# Designing a nanobody against an archaeal cupin

The target is a cupin type-2 domain-containing protein from Archaea.

Target sequence: MRISRLDEVGFEDFVERGSRSASRKTLVMEKFFRLRYYSLEPGGQTPFDIHDYEHVVVVVKGRGSIISREDEAPRIYHVAEGDVIHIGPRDPHQFVNTGNTPFEFLCFSTSSELYVGKVQEALGGKT

Starting nanobody, numbered sequentially along the chain: QVQLQESGGGLVQAGGSLRLSCAASGRTSSIASMGWFRQAPGTEREFVAAILVNVGNTYYADSVKGRFTISIDKAKNTVYLQMNSLKPEDTAVYYCAASRFGSLTNDPDYWGQGTQVTVSS

The two are predicted to dock like this:
């Protein structure tokens, strides 16, 4: 069993193509899942991303927007502290701080191709 | 309570340009996004363009990307849609929309009355 305090884990800059004014901290890193905490300054954003693994996101502080895409068109959702978001497989997503204070959220992720492979095996193993 | 008033619609020839305006009034300080939708007769209303008010990021439907530009004048709480290289297929009633919460693209909080755009061949 491992116990840590959220406010004692340090932020690191999240520098990837398409990010801006973003930092994160990794709270849990396991074989099949991970838990990260993100902080976006006003105007900050994550990359626009699409993948087979899933997220469950809880907004902890502030407010922002999630940019998605469906049927050749953008989708724009506004979220705030207390909102819970499920990002399913292949759901396009980008987080943007559209507020004027830090936008902070917990992001639970299924971790990898290994998780996706296990899910596909369970679904596809019955004919 | 937010009121949205569109203006600038009209008749224009194919290949021409038109600029729509949408003035927001009332309790506008919590608006997170504004955008434009359009509806042609016998069709569903479709998303055209959106802007995130405080950050200025813009988004477009594929059918208008490269031809239409959304912008905002925050001091006037007014959003513009510059429509260039207009086609007969762009003929529709254009609606301004705004949201504080939820989804601008699925269920905006506020709608304008609409302004007619007609593109002749």
């Amino acid at each position: 069993m491992r116990i840590s305090r959220l406010d004692e884990v340090g932020f690191e800059d999240f520098v990837e193509r398409g990010s801006r004014s973003a930092s994160r901290k990794t709270l849990v890193m396991e074989k099949f899942f991970r838990l990260r905490y993100y902080s976006l300054e006003p105007g900050g954003q994550t990359p626009f991303d699409i993948h087979d693994y899933e997220h469950v996101v809880v907004v902890v502080k502030g407010r922002g927007s999630i940019i998605s895409r469906e049927d050749e068109a953008p989708r724009i959702y506004h979220v705030a502290e207390g909102d819970v978001i499920h990002i399913g497989p292949r759901d396009p997503h980008q987080f943007v701080n559209t507020g004027n204070t830090p936008f902070e959220f917990l992001c639970f992720s299924t971790s990898s191709e290994l998780y996706v492979g296990k899910v596909q095996e369970a679904l596809g193993g019955k004919t | 309570q937010v009121q949205l008033q569109e203006s600038g619609g009209g008749l224009v020839q194919a290949g021409g340009s038109l600029r729509l305006s949408c003035a927001a009034s009332g309790r506008t300080s919590s608006i997170a996004s504004m955008g434009w939708f359009r509806q042609a007769p016998g069709t569903e209303r479709e998303f055209v363009a959106a802007i995130l008010v405080n950050v200025g990021n813009t988004y477009y439907a594929d059918s208008v990307k490269g031809r239409f530009t959304i912008s905002i004048d925050k001091a006037k709480n007014t959003v513009y849609l510059q429509m260039n290289s207009l086609k007969p297929e762009d003929t529709a009633v254009y609606y301004c929309a705004a949201s504080r919460f939820g989804s601008l693209t699925n269920d905006p909080d506020y709608w304008g009355q609409g302004t007619q755009v007609t593109v002749s061949s």

All the structures and effects we discuss come from a prediction model, and real binding may differ.

## CDR2 and its neighbours

We begin with Leu52Ala in the nanobody's CDR2, where the leucine rests against the target's Val96 and Thr98. The modelled interaction gets much weaker, and the model cannot place the nanobody with confidence. Alanine probably leaves a gap where leucine covers a nonpolar patch. The starting design remains the current lead.

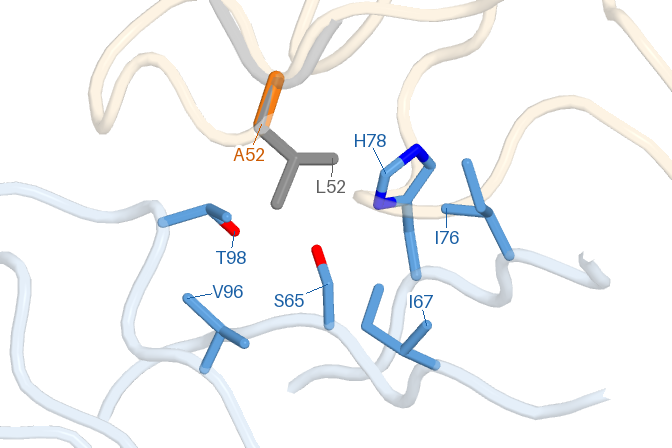
Leu52Ala is overlaid on the earlier pose near target Val96 and Thr98, with the old side chain gray, the new one orange and target residues blue. In every panel, a dashed line is a polar contact in that particular model; the description keeps to bonds found in a majority of the models.

Next come two swaps together, Ala32Thr/Tyr59Phe. Ala32, in CDR1, touches target His78, while Tyr59, in CDR2, lies across target Ile67, Pro74 and Ile76. The pair is predicted to weaken binding greatly, and no reliable pose emerges. Added bulk at 32 or the missing hydroxyl at 59 could be responsible, and this design cannot separate them.

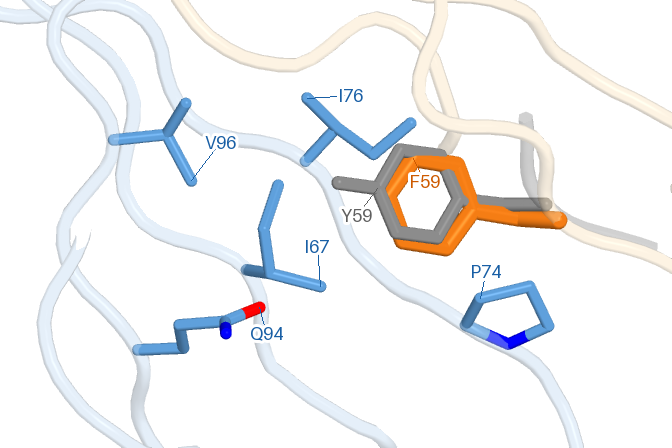
Tyr59Phe is shown with target Ile67, Pro74 and Ile76.

Now take Asn57Ser, at a CDR2 residue that hydrogen-bonds to target Gln45. Here the modelled interaction becomes far weaker, with no dependable docking position. Serine can also form hydrogen bonds, but it is shorter and may simply not reach the glutamine.

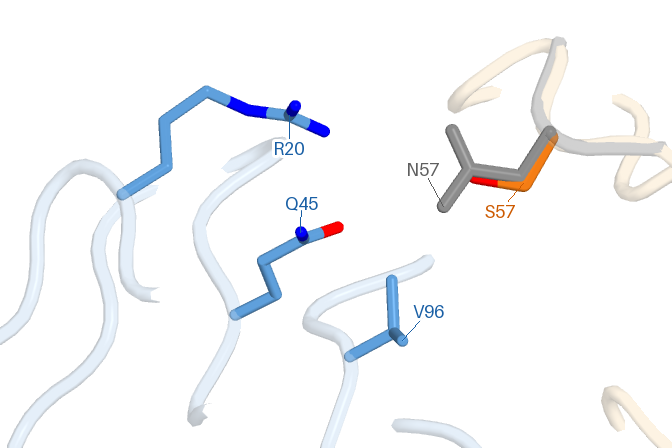
Asn57Ser is overlaid on the earlier pose beside target Arg20, Gln45 and Val96.

## Around the target strand from Arg75 to His78

Let's move to CDR3 with Ser99Asn, where the serine only grazes target His78. Predicted binding is essentially unchanged, so we keep the current lead.

The asparagine does pack against His78, and the nanobody's Phe47, Leu52 and Phe101 pick up contacts with target Ala73, Ile76 and Thr98, respectively. But its Ser103 and Leu104 lose their hydrogen bonds to the backbone of target Ile76, and Ser103 leaves target Tyr77. The gains and losses seem to cancel.

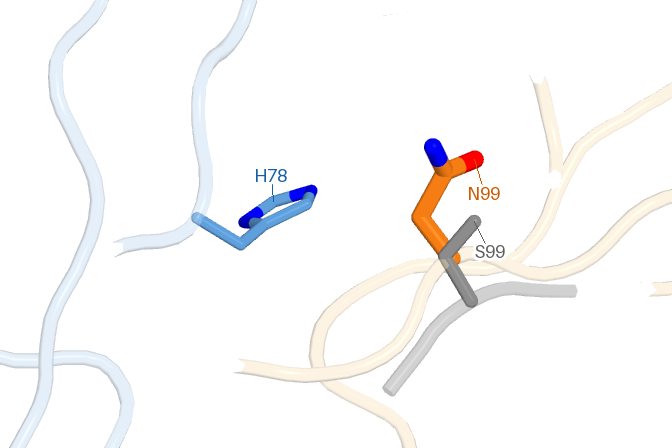
Ser99Asn is shown next to target His78.

What about Val53Trp? This CDR2 valine has no consistent contact with the target, and the modelled interaction stays about as strong as before. Tryptophan finds no steady partner either, so the large ring presumably sits outside the interface. We leave this swap behind.

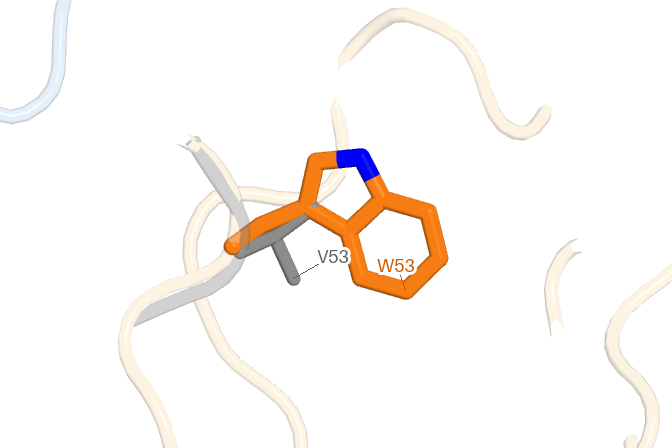
Val53Trp is shown with no target residue close enough to draw.

The next design is Ser33Gly/Ser103Thr. In CDR1, Ser33 hydrogen-bonds to target His78. In CDR3, Ser103 hydrogen-bonds to the backbone of target Ile76 and leans on Tyr77.

Together the swaps are predicted to weaken binding sharply, and the pose becomes uncertain. Glycine has no hydroxyl to offer the histidine, and threonine's extra methyl group may crowd the strand. Either could account for the loss.

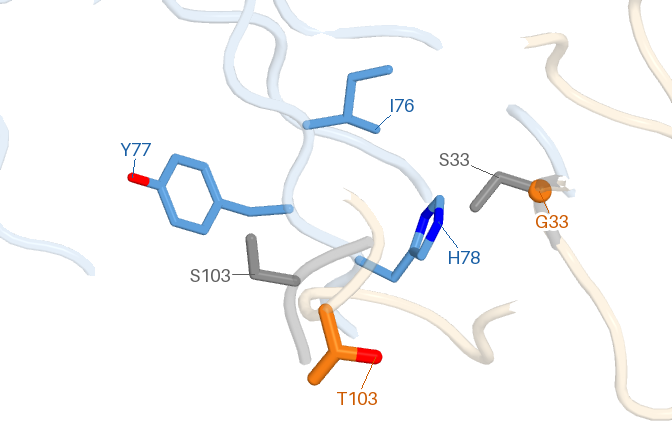
Ser33Gly/Ser103Thr is overlaid on the earlier pose along target Ile76, Tyr77 and His78.

We return to the leucine that covers target Val96 and Thr98, this time with Leu52Pro. The result is a much weaker modelled interaction, without a trustworthy pose. Proline lacks leucine's reach, and its ring restricts the backbone, so it may disturb the shape of CDR2 as well.

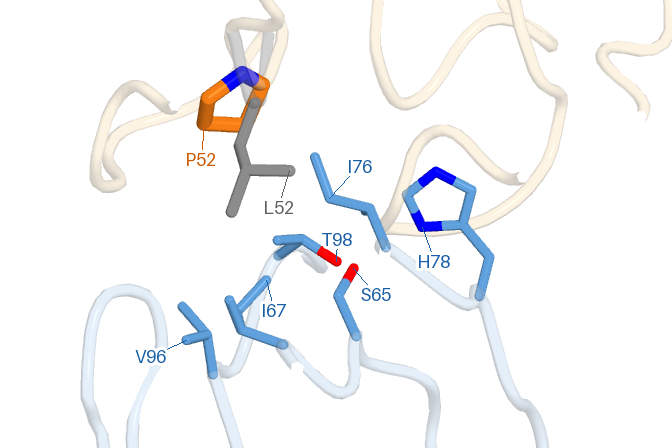
Leu52Pro is overlaid on the earlier pose near target Ile76, Val96 and Thr98.

With Ala32His, we change only the small CDR1 residue that sits against target His78. Predicted binding weakens a great deal, and the model settles on no convincing arrangement. Both larger residues tried here appear in weaker designs, which suggests that space is tight, although the threonine came with a second swap.

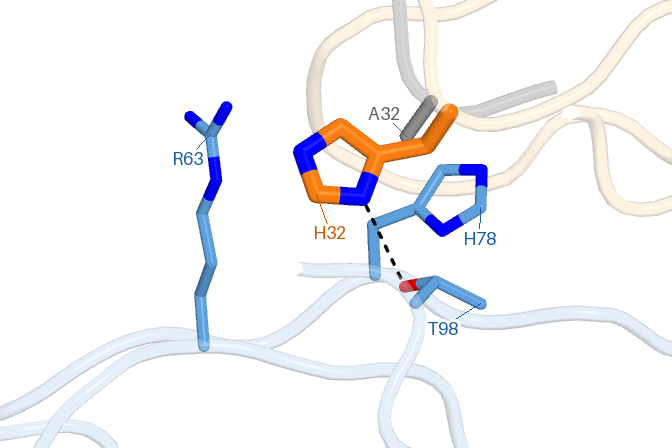
Ala32His is shown with target Arg63, His78 and Thr98.

Now consider Ser33Asp/Leu104Val. Ser33 supplies the hydrogen bond to target His78, while Leu104, in CDR3, both packs against target Ile76 and pairs with it backbone to backbone.

The modelled interaction gets weaker, though less drastically than in the previous design, and the pose is again unreliable. Aspartate may be hard to accommodate if its charge is partly buried, and the shorter valine may cover Ile76 less well. We cannot assign the loss to either one.

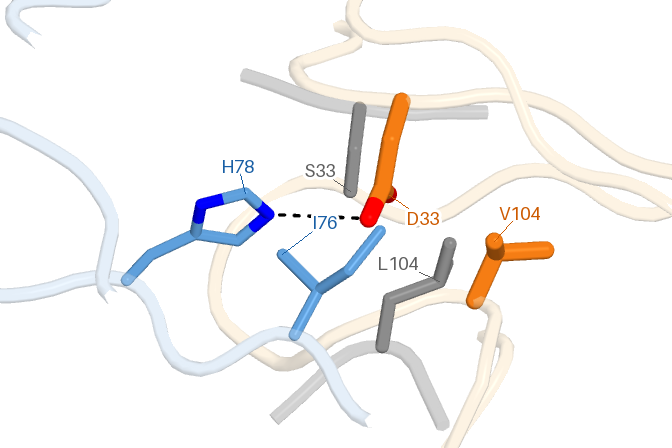
Ser33Asp/Leu104Val is shown beside target Ile76 and His78.

## CDR3 and its surroundings

Further along CDR3, Asn106Phe replaces a residue that hydrogen-bonds to target Arg75. This swap is predicted to weaken binding severely, leaving no well-defined pose. An aromatic ring can sometimes stack against arginine, but here it probably does not make up for losing the amide oxygen that accepts the bond.

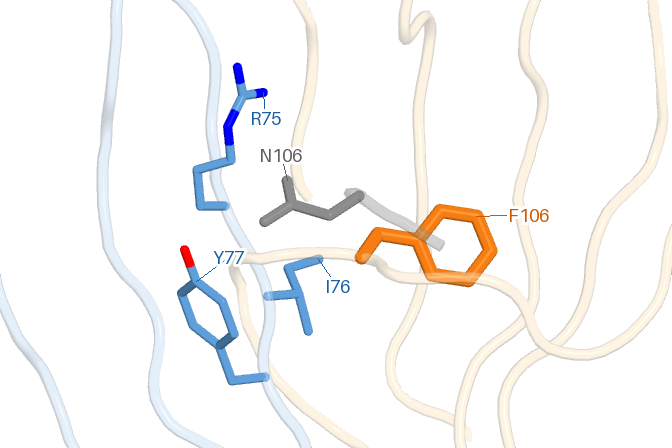
Asn106Phe is overlaid on the earlier pose near target Arg75, Ile76 and Tyr77.

Then we have Ser99Ala/Arg100Ser, at neighbouring CDR3 positions that both just brush target His78. The modelled interaction gets stronger, and this design becomes the current lead.

The new residues hardly touch His78 either, so the contacts don't explain the gain. Removing a long, charged side chain might help the loop settle, but that is conjecture, and the two swaps arrive together.

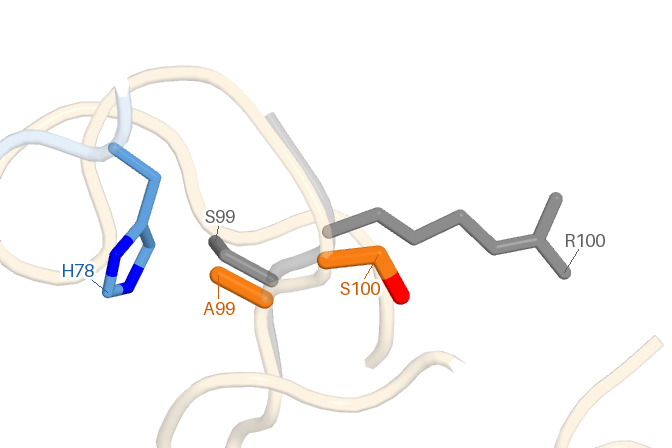
Ser99Ala/Arg100Ser is shown near target His78.

On that background comes Asn106Gln. In the current lead, the asparagine now makes only glancing contact with target Arg75 and Tyr77. The swap is predicted to strengthen binding, and we carry it forward.

Glutamine both hydrogen-bonds to Arg75 and packs against it. It keeps the amide that phenylalanine lacks, and its extra methylene probably gives it the reach it needs. The gain comes even though the nanobody's Asp62 loses a backbone hydrogen bond to target Glu72, and its Leu104 stops packing on target Ile76.

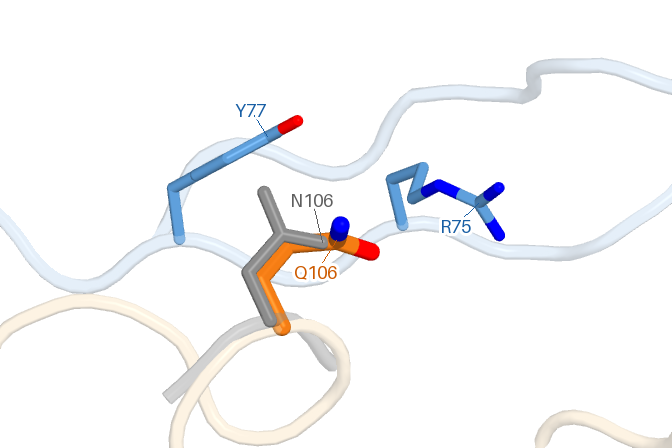
Asn106Gln is shown with target Arg75 and Tyr77.

## The nanobody's aromatic contacts and the edge of the site

Now we see Tyr59Phe by itself, at the CDR2 ring that covers target Ile67, Pro74 and Ile76. Against the current lead, the modelled interaction is far weaker.

Phenylalanine still touches all three residues, but contacts vanish elsewhere. The nanobody's Leu52 leaves target Val96, and its Asn57 and Gln106 lose their hydrogen bonds to target Gln45 and Arg75. The hydroxyl may therefore help position the whole nanobody, although we see no specific partner for it. This swap could also have been enough to weaken the earlier pair with Ala32Thr.

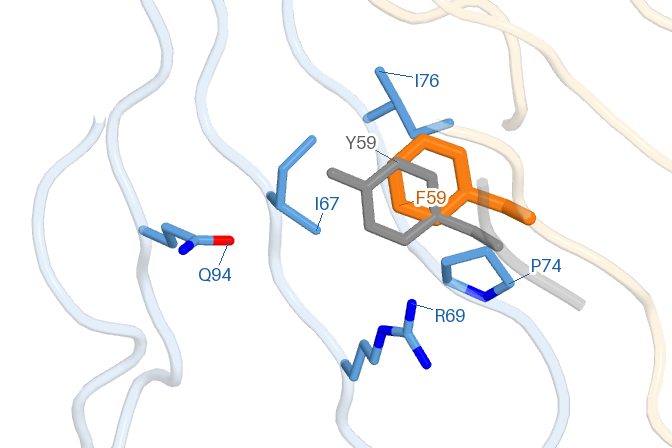
Tyr59Phe is shown among target Ile67, Arg69, Pro74 and Ile76.

Phe101Tyr changes a CDR3 ring that has only marginal contact with target His78. Predicted binding strengthens, and this design takes over as the current lead.

The tyrosine lies against target Val79, Ala80 and Asp83, and hydrogen-bonds to Asp83. Its hydroxyl probably anchors the ring by donating to the carboxylate, extending the interface. Nearby in CDR3, Leu104 regains its packing on target Ile76, while Ser103 gives up its hydrogen bond to that residue's backbone.

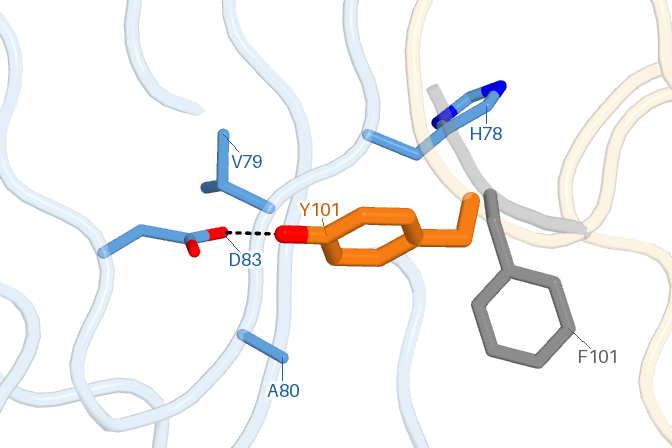
Phe101Tyr is shown with target His78, Val79, Ala80 and Asp83.

Back in CDR2, Leu52Tyr again replaces the leucine over target Val96 and Thr98. The modelled interaction gets much weaker, so the current lead stands.

Yet tyrosine keeps both contacts and also reaches target Ser65, Ile76 and His78. The nanobody's Ser103 recovers its hydrogen bond to the Ile76 backbone, while its Val55 loses touch with target Val96. Touching more residues need not mean fitting better. Taken with alanine and proline, this suggests a space that suits leucine's size and shape.

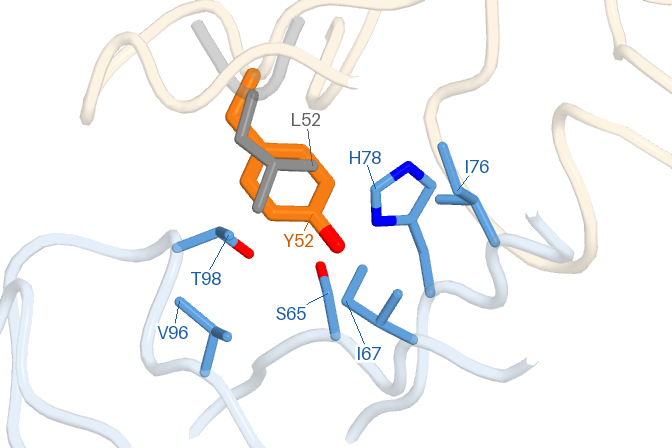
Leu52Tyr is shown among target Ser65, Ile76, His78, Val96 and Thr98.

Ala99Ser restores the original CDR3 residue where alanine just skims target His78. The modelled interaction holds steady, and we keep the alanine. Serine makes the same faint contact. This points to Arg100Ser as the likelier source of the earlier paired gain, though we are now testing in a different background.

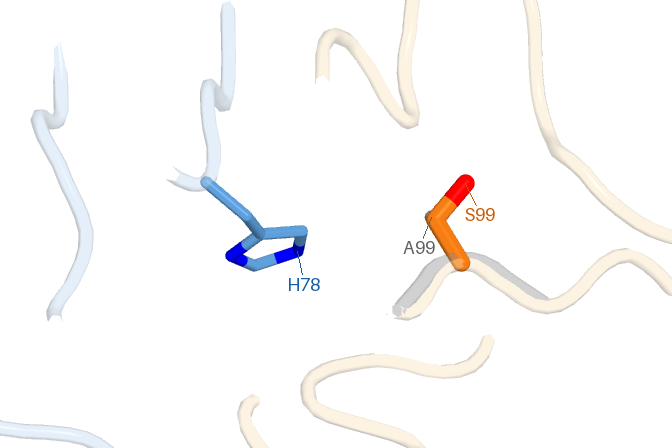
Ala99Ser is shown beside target His78.

## What this target wants

The best design overall carries Ser99Ala/Arg100Ser/Phe101Tyr/Asn106Gln, all in CDR3. Its modelled interaction is far stronger than that of the starting nanobody, and its interface is predicted with confidence.

Final sequence: QVQLQESGGGLVQAGGSLRLSCAASGRTSSIASMGWFRQAPGTEREFVAAILVNVGNTYYADSVKGRFTISIDKAKNTVYLQMNSLKPEDTAVYYCAAASYGSLTQDPDYWGQGTQVTVSS

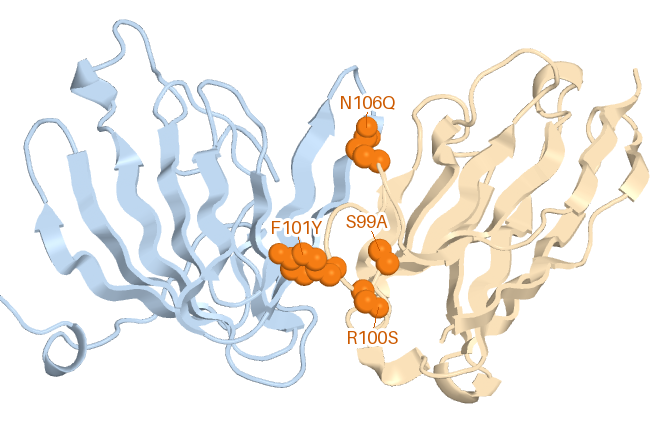
The final complex shows the target in pale blue and the nanobody in pale orange, with side chains that differ from the start as orange spheres.

So what do the predictions favor? At the centre, they favor a CDR3 that runs along the target's strand, with Gly102 and Leu104 pairing with the backbones of target His78 and Ile76, supported by the nanobody's Ser103 and Thr105. On either side, they favor polar groups with enough reach: tyrosine at 101 for target Asp83, and glutamine at 106 for target Arg75. Small residues suit 99 and 100, with little preference at 99.

In CDR2, they favor leucine at 52 over target Val96 and Thr98, asparagine at 57 for target Gln45, and tyrosine at 59 on the patch around target Pro74. In CDR1, Ala32 and Ser33 suit target His78, though Ser33 is only ever swapped in pairs. The framework's Phe47 on target Pro74 and the salt bridge from its Asp62 to target Arg69 remain in place, untested.

The predictions argue against resizing the side chain at 52, adding bulk at 32, shortening 57, removing the hydroxyl at 59, or trading the amide at 106 for a nonpolar ring. Extra size at 53, where there is no steady contact with the target, brings no predicted benefit.